Target, an L,D-TPase catalytic domain-containing protein (possibly a single domain of it): MPNYQIYIYTASRLLELYKDNQRIRSYPIAVGKKSTPTPPGNYYIATKTMQPGGVFGTRWLGLSIPYYGIHGTNNPMSIGQAVSKGCIRMYNHDVEELYQIIETETPVIIQA

Starting design, a minibinder of 94 residues: GEEFDVDKFFKETGGDFKKIAKKLIELLEEGKIEDDDELELLIAFFLNQAALLAKKDKKDKSAEEAKELVAKLANAVGQEKELIKILKEYLKSQ

The binder's third helix lies across a largely nonpolar target surface that includes V55, F56, W60, P66 and Y67. One end meets the target's positively charged K85 and R89, and the other reaches its A46 and T47. Helix 1 touches target Y67, and helix 4 rests against the target loop around G54.

All structures and binding effects described here are computed, not measured. Each step makes substitutions in the current lead, the best binder so far.

## Step 1: positions 74 and 77

The substitutions are A to V at position 74 and V to E at position 77. A74, in helix 4, sits against target G54 and F56 and shares a backbone hydrogen bond with target V55, which binder V77 also touches.

The pair is predicted to destabilize the complex greatly. V74 adds contact with target G53 but loses the hydrogen bond, while E77 stays against target V55. Extra bulk may separate the backbones, and a charge probably suits valine poorly.

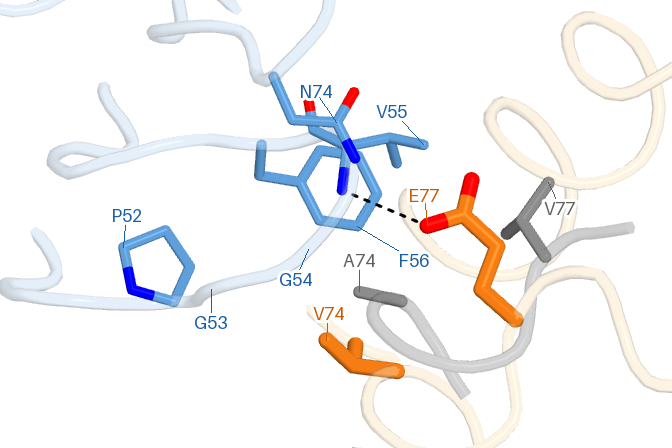
A to V at position 74 and V to E at position 77 near target G54, V55 and F56, with old side chains gray, new ones orange and target residues blue. The close-ups each come from a single predicted structure, whose polar contacts are dashed; the text follows the consensus of the predictions, so the two can differ.

## Step 2: positions 35 and 38

This step combines D to K at position 35 with E to A at position 38. Loop residue D35 forms salt bridges with target K33 and K85, and E38 leans on that same K85.

The variant scores far below the current lead and cannot be placed reliably on the target. Removing acids and adding a lysine beside a positive patch plausibly replaces attraction with repulsion.

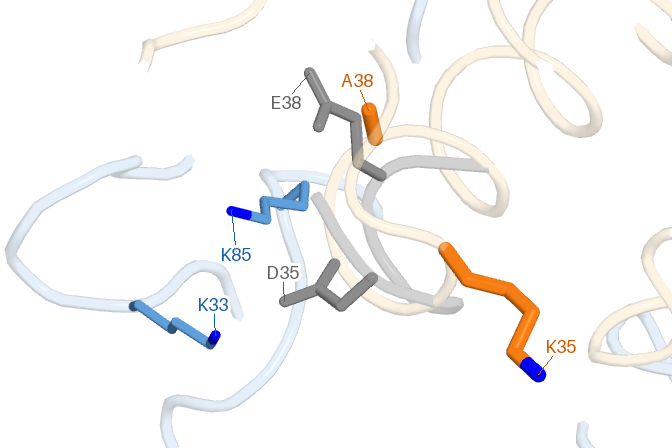
D to K at position 35 and E to A at position 38, overlaid on the lead's pose beside target K33 and K85.

## Step 3: positions 41 and 44

Helix 3 takes L to I at position 41 and A to E at position 44. L41 contacts target Y67, Y68 and K85, while A44 nestles against target F56 and W60.

The predicted effect is strongly negative, and the binding mode is uncertain. A charged glutamate crowded against aromatic rings is the likelier cause, though neither substitution is tested alone.

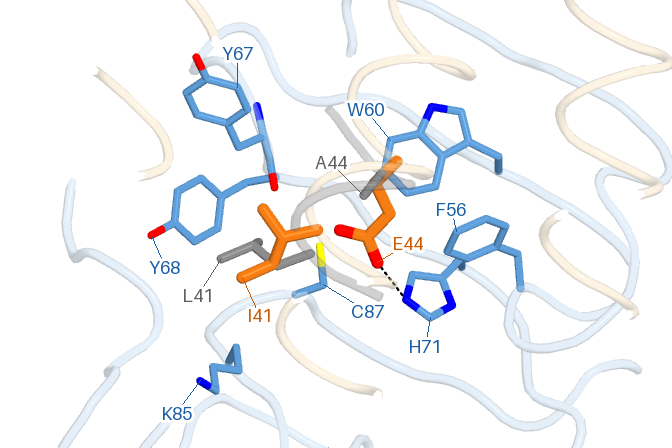
L to I at position 41 and A to E at position 44 among target F56, W60, Y67 and Y68.

## Step 4: positions 40 and 74

Next come E to L at position 40 and A to L at position 74. E40 touches target V55 and F56, hydrogen-bonds to target H71 and pairs with target R89. A74 lies against the target's G54 loop.

This design is predicted to bind much worse, with no dependable placement. Leucine cannot form a salt bridge at 40 and may be too large at 74.

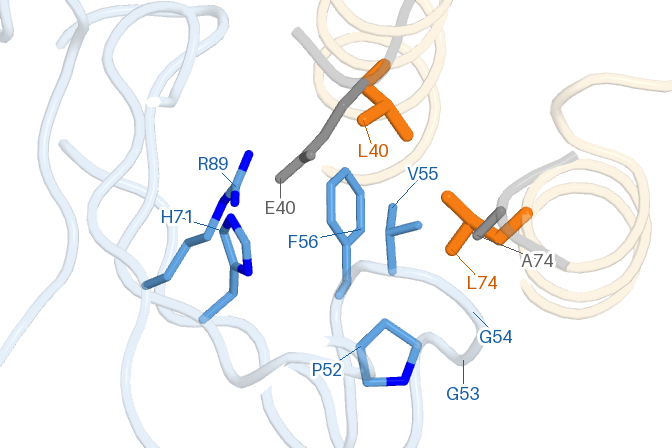
E to L at position 40 and A to L at position 74 near target V55, F56, H71 and R89.

## Step 5: positions 34 and 49

The step pairs E to H at position 34 with Q to M at position 49. Loop residue E34 forms a salt bridge with target K85, whereas Q49, in helix 3, has no consistent target contact.

The variant scores below the current lead. Neither new residue engages the target steadily. The lost charge pair may explain the drop, even though binder D37 gains a bridge to target K33.

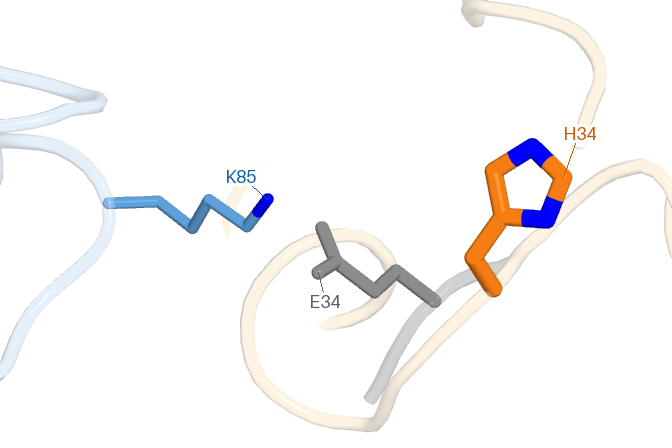
E to H at position 34 beside target K85.

## Step 6: positions 6 and 37

The substitutions are V to D at position 6 and D to E at position 37. V6, in helix 1, meets target Y67 through packing and a backbone hydrogen bond. D37 touches target K85 and pairs with target R89.

The pair is predicted to stabilize the complex, and this variant becomes the current lead. D6 keeps the old interactions, while E37 retains target K85 but gives up the salt bridge. The contacts do not explain the gain.

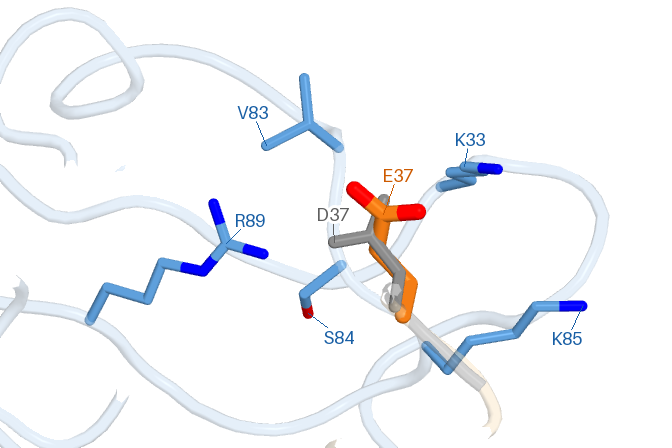
D to E at position 37 near target K33, K85 and R89.

## Step 7: positions 52 and 74

L to M at position 52 accompanies A to D at position 74. L52 rests on target T47, and A74 on target G54 and F56.

The predicted effect is large and negative, and no trustworthy pose emerges. Aspartate may be costly to bury against the target loop, although the methionine could contribute.

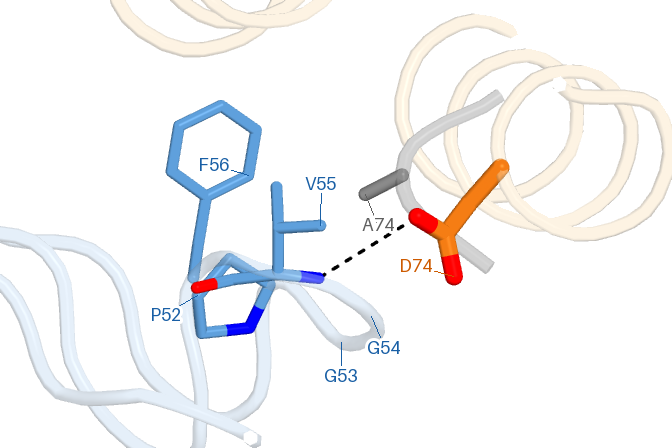
A to D at position 74 facing target G54, V55 and F56.

## Step 8: positions 10 and 45

Here the substitutions are F to D at position 10 and F to R at position 45. F10 has a backbone hydrogen bond with target Y67, and F45 covers target P66 and Y67.

The design scores far below the current lead. D10 has no lasting contact, and R45 keeps only target Y67. Charged groups are probably poor replacements for rings on this surface.

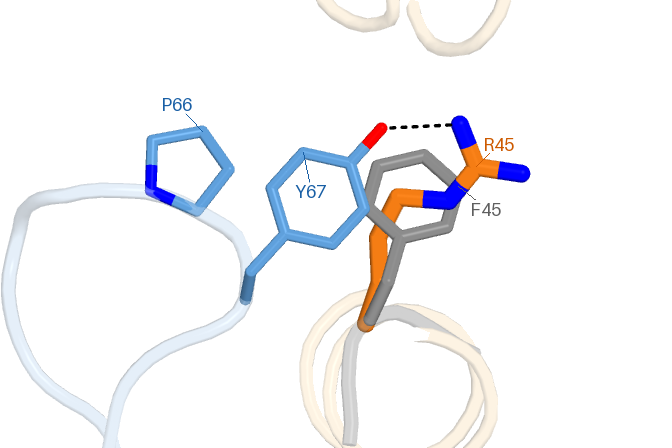
F to R at position 45 beside target P66 and Y67.

## Step 9: position 45

A single substitution, F to I at position 45, replaces the helix 3 ring that lies on target P66 and Y67.

The variant is predicted to bind worse. I45 touches target Y67 but misses P66. Being hydrophobic is apparently not enough here: the ring's reach and flat face seem to matter.

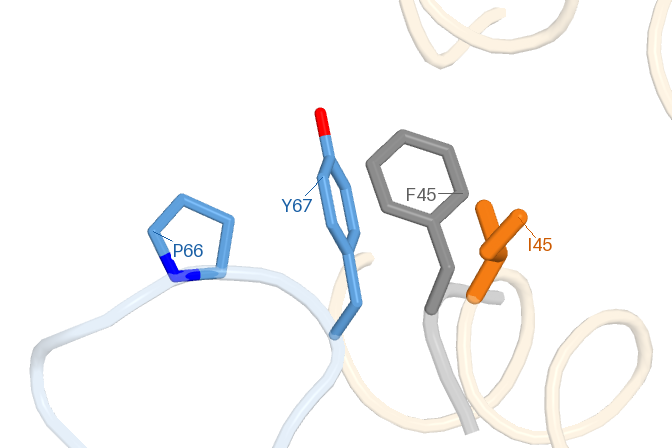
F to I at position 45 beside target P66 and Y67.

## Step 10: position 48

N to Q at position 48 lengthens a helix 3 amide by one methylene. In the current lead, N48 hydrogen-bonds to the backbone of target I65.

The predicted effect is positive, and Q48 is carried forward. It hydrogen-bonds to target T47, W60 and the L63 backbone, and fits against target T47, W60, G62 and P66. The added length likely brings the amide to partners that asparagine cannot reach.

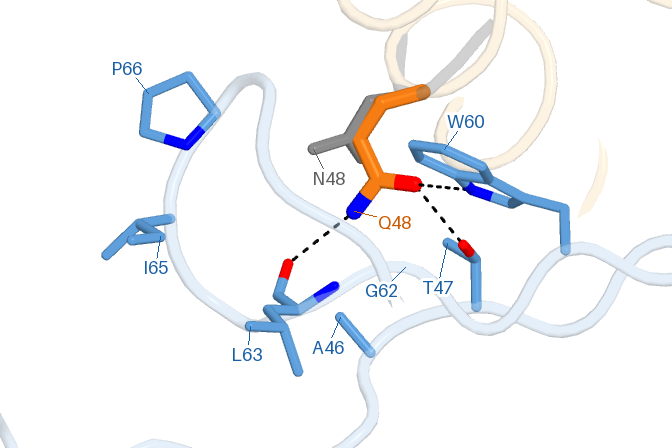
N to Q at position 48 among target T47, W60, L63 and I65.

## Step 11: positions 40 and 45

This step makes E to K at position 40 and F to L at position 45. E40 touches target V55 and pairs with target R89, while F45 spans target P66 and Y67.

Together they are predicted to destabilize the complex severely. K40 puts a positive charge near target R89, and L45 loses target P66. Repulsion and reduced packing probably add up, despite a new bridge from binder E37 to that arginine.

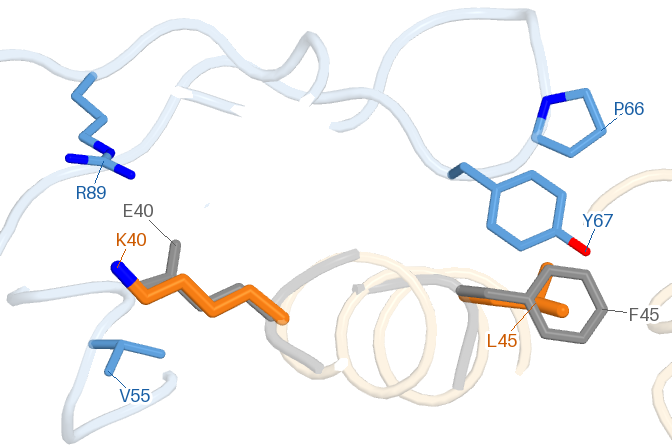
E to K at position 40 and F to L at position 45 with target V55, P66, Y67 and R89.

## Step 12: positions 10 and 74

The substitutions are F to Y at position 10 and A to F at position 74. F10 now leans on target Y67, and A74 remains against the target's G54 loop.

The variant is predicted to bind far worse, and its position on the target is unresolved. Every larger residue tried at 74 accompanies a steep drop, which suggests a lack of room, though each comes with another substitution.

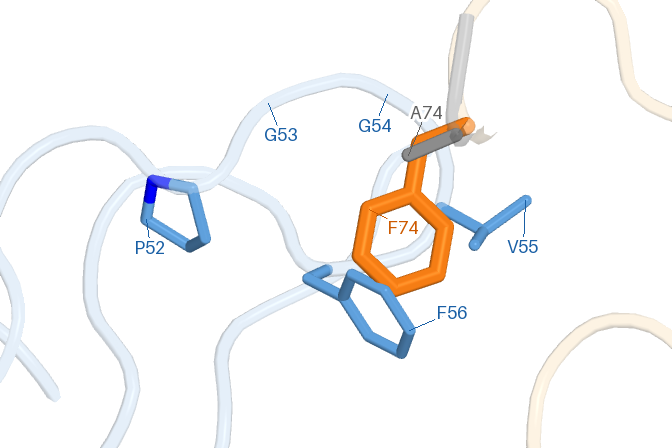
A to F at position 74, overlaid on the lead's pose near target G54, V55 and F56.

## Step 13: positions 45 and 52

F to L at position 45 now comes with L to F at position 52. F45 contacts target P66 and Y67, and L52 contacts target T47.

The result scores below the current lead. F52 extends to target A46, but L45 again loses target P66, the more likely source of the decline.

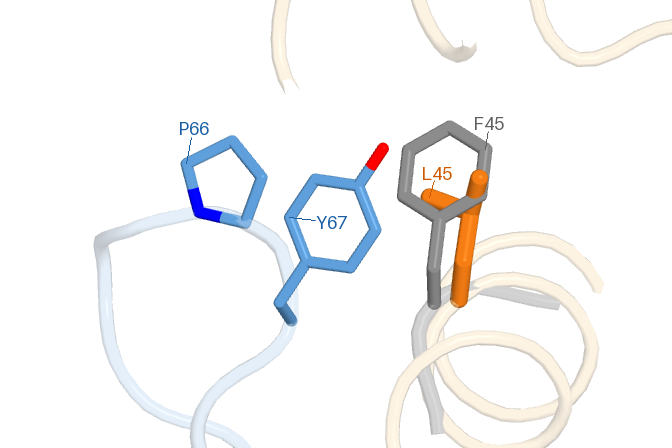
F to L at position 45 beside target P66 and Y67.

## Step 14: positions 38 and 40

Helix 3 receives E to Q at position 38 and E to D at position 40. E38 only grazes target K85, while E40 meets target V55 and R89.

The predicted effect is negative. Q38 stays marginal, and D40 keeps target V55 but loses the bridge to target R89, which binder E37 picks up. Aspartate seems too short at 40, although the charge removed at 38 may also matter.

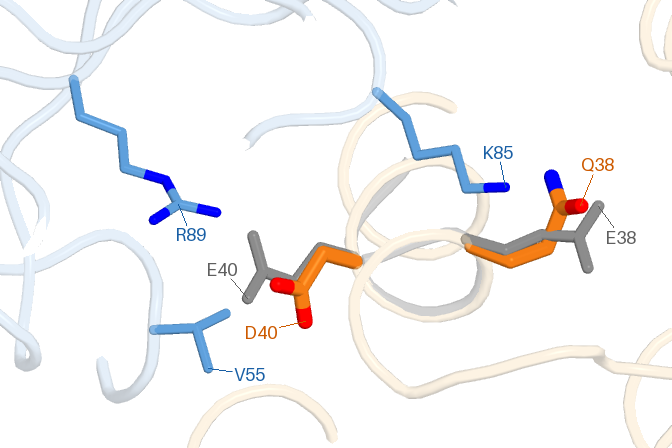
E to Q at position 38 and E to D at position 40 near target V55, K85 and R89.

## Step 15: positions 44 and 47

The step combines A to G at position 44 with L to I at position 47. Both original residues sit against target F56 and W60.

The pair is predicted to destabilize the complex. G44 hardly reaches those rings, and I47 trades target F56 for P52. Thinner packing is a plausible cause, and glycine also tends to weaken helices.

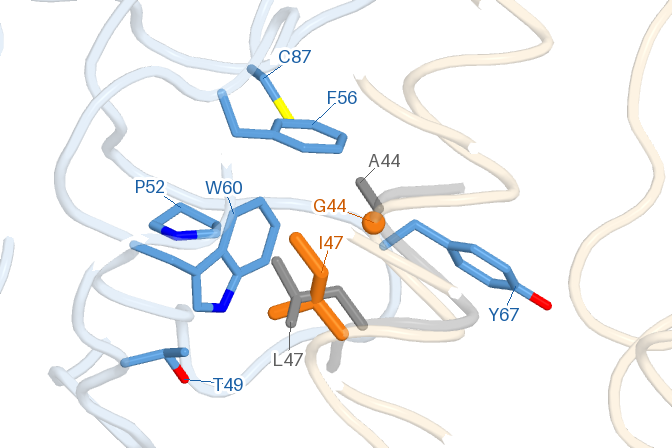
A to G at position 44 and L to I at position 47 near target P52, F56 and W60.

## Step 16: positions 10 and 35

Next are F to V at position 10 and D to W at position 35. F10 touches target Y67, and D35 pairs with target K33.

This variant is predicted to bind worse. V10 keeps its contact, but W35 finds no steady partner, and binder E34 loses its bridge to target K85. Weaker charge pairing along the binder loop is the likely reason.

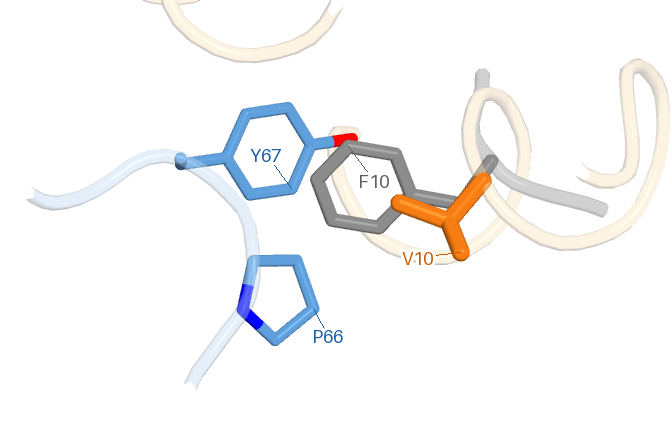
F to V at position 10 beside target P66 and Y67.

## Step 17: positions 41 and 43

The substitutions are L to H at position 41 and I to L at position 43. L41 lies among target Y67, Y68 and K85, and I43 rests on target F56.

The design scores above the current lead and replaces it. Both new residues keep the same partners, so the contacts offer no clear explanation. Histidine may suit the partly polar tyrosine surroundings, but either substitution could be responsible.

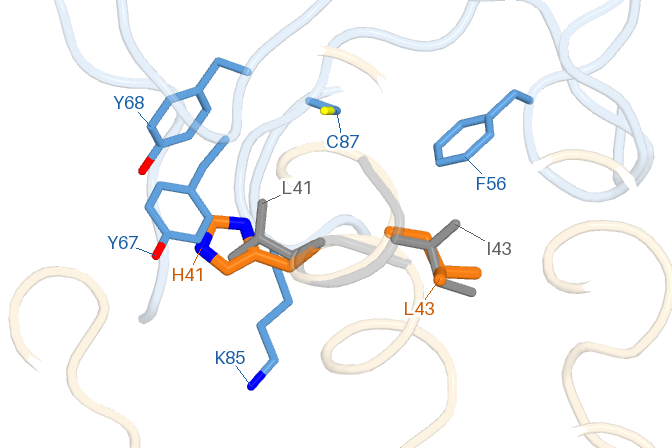
L to H at position 41 and I to L at position 43 with target F56, Y67, Y68 and K85.

## The resulting design

The best design overall carries D6, E37, H41, L43 and Q48 from steps 6, 10 and 17. It is predicted to bind far better than the start, with a confidently modelled interface.

Final sequence: GEEFDDDKFFKETGGDFKKIAKKLIELLEEGKIEDDEELEHLLAFFLQQAALLAKKDKKDKSAEEAKELVAKLANAVGQEKELIKILKEYLKSQ

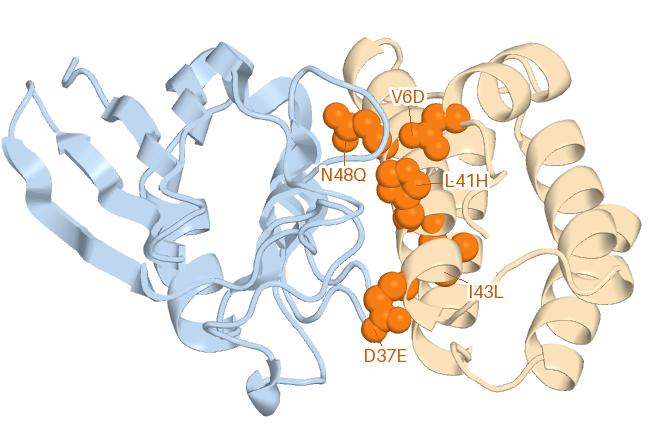
The final complex, with the target pale blue, the binder pale orange and side chains that differ from the start as orange spheres.

## What this target wants

The predictions favor a binder whose third helix carries the interface. It presents a small alanine at 44 and leucine at 47 to target F56 and W60, and phenylalanine at 45 to target P66 and Y67. Glutamine at 48 reaches hydrogen-bonding partners around target T47. Only the preferences at 45 and 48 rest on single substitutions; H41 with L43, and D6 with E37, are favored as pairs.

Toward target K33, K85 and R89, the predictions favor acidic residues across binder positions 34 to 40, especially glutamate at 40. At 74 they favor alanine, which probably lets the backbones approach closely enough to hydrogen-bond.

They argue against adding positive charge or removing acids in that acidic stretch, enlarging position 74, placing glutamate or glycine at 44, and giving up the ring at 45.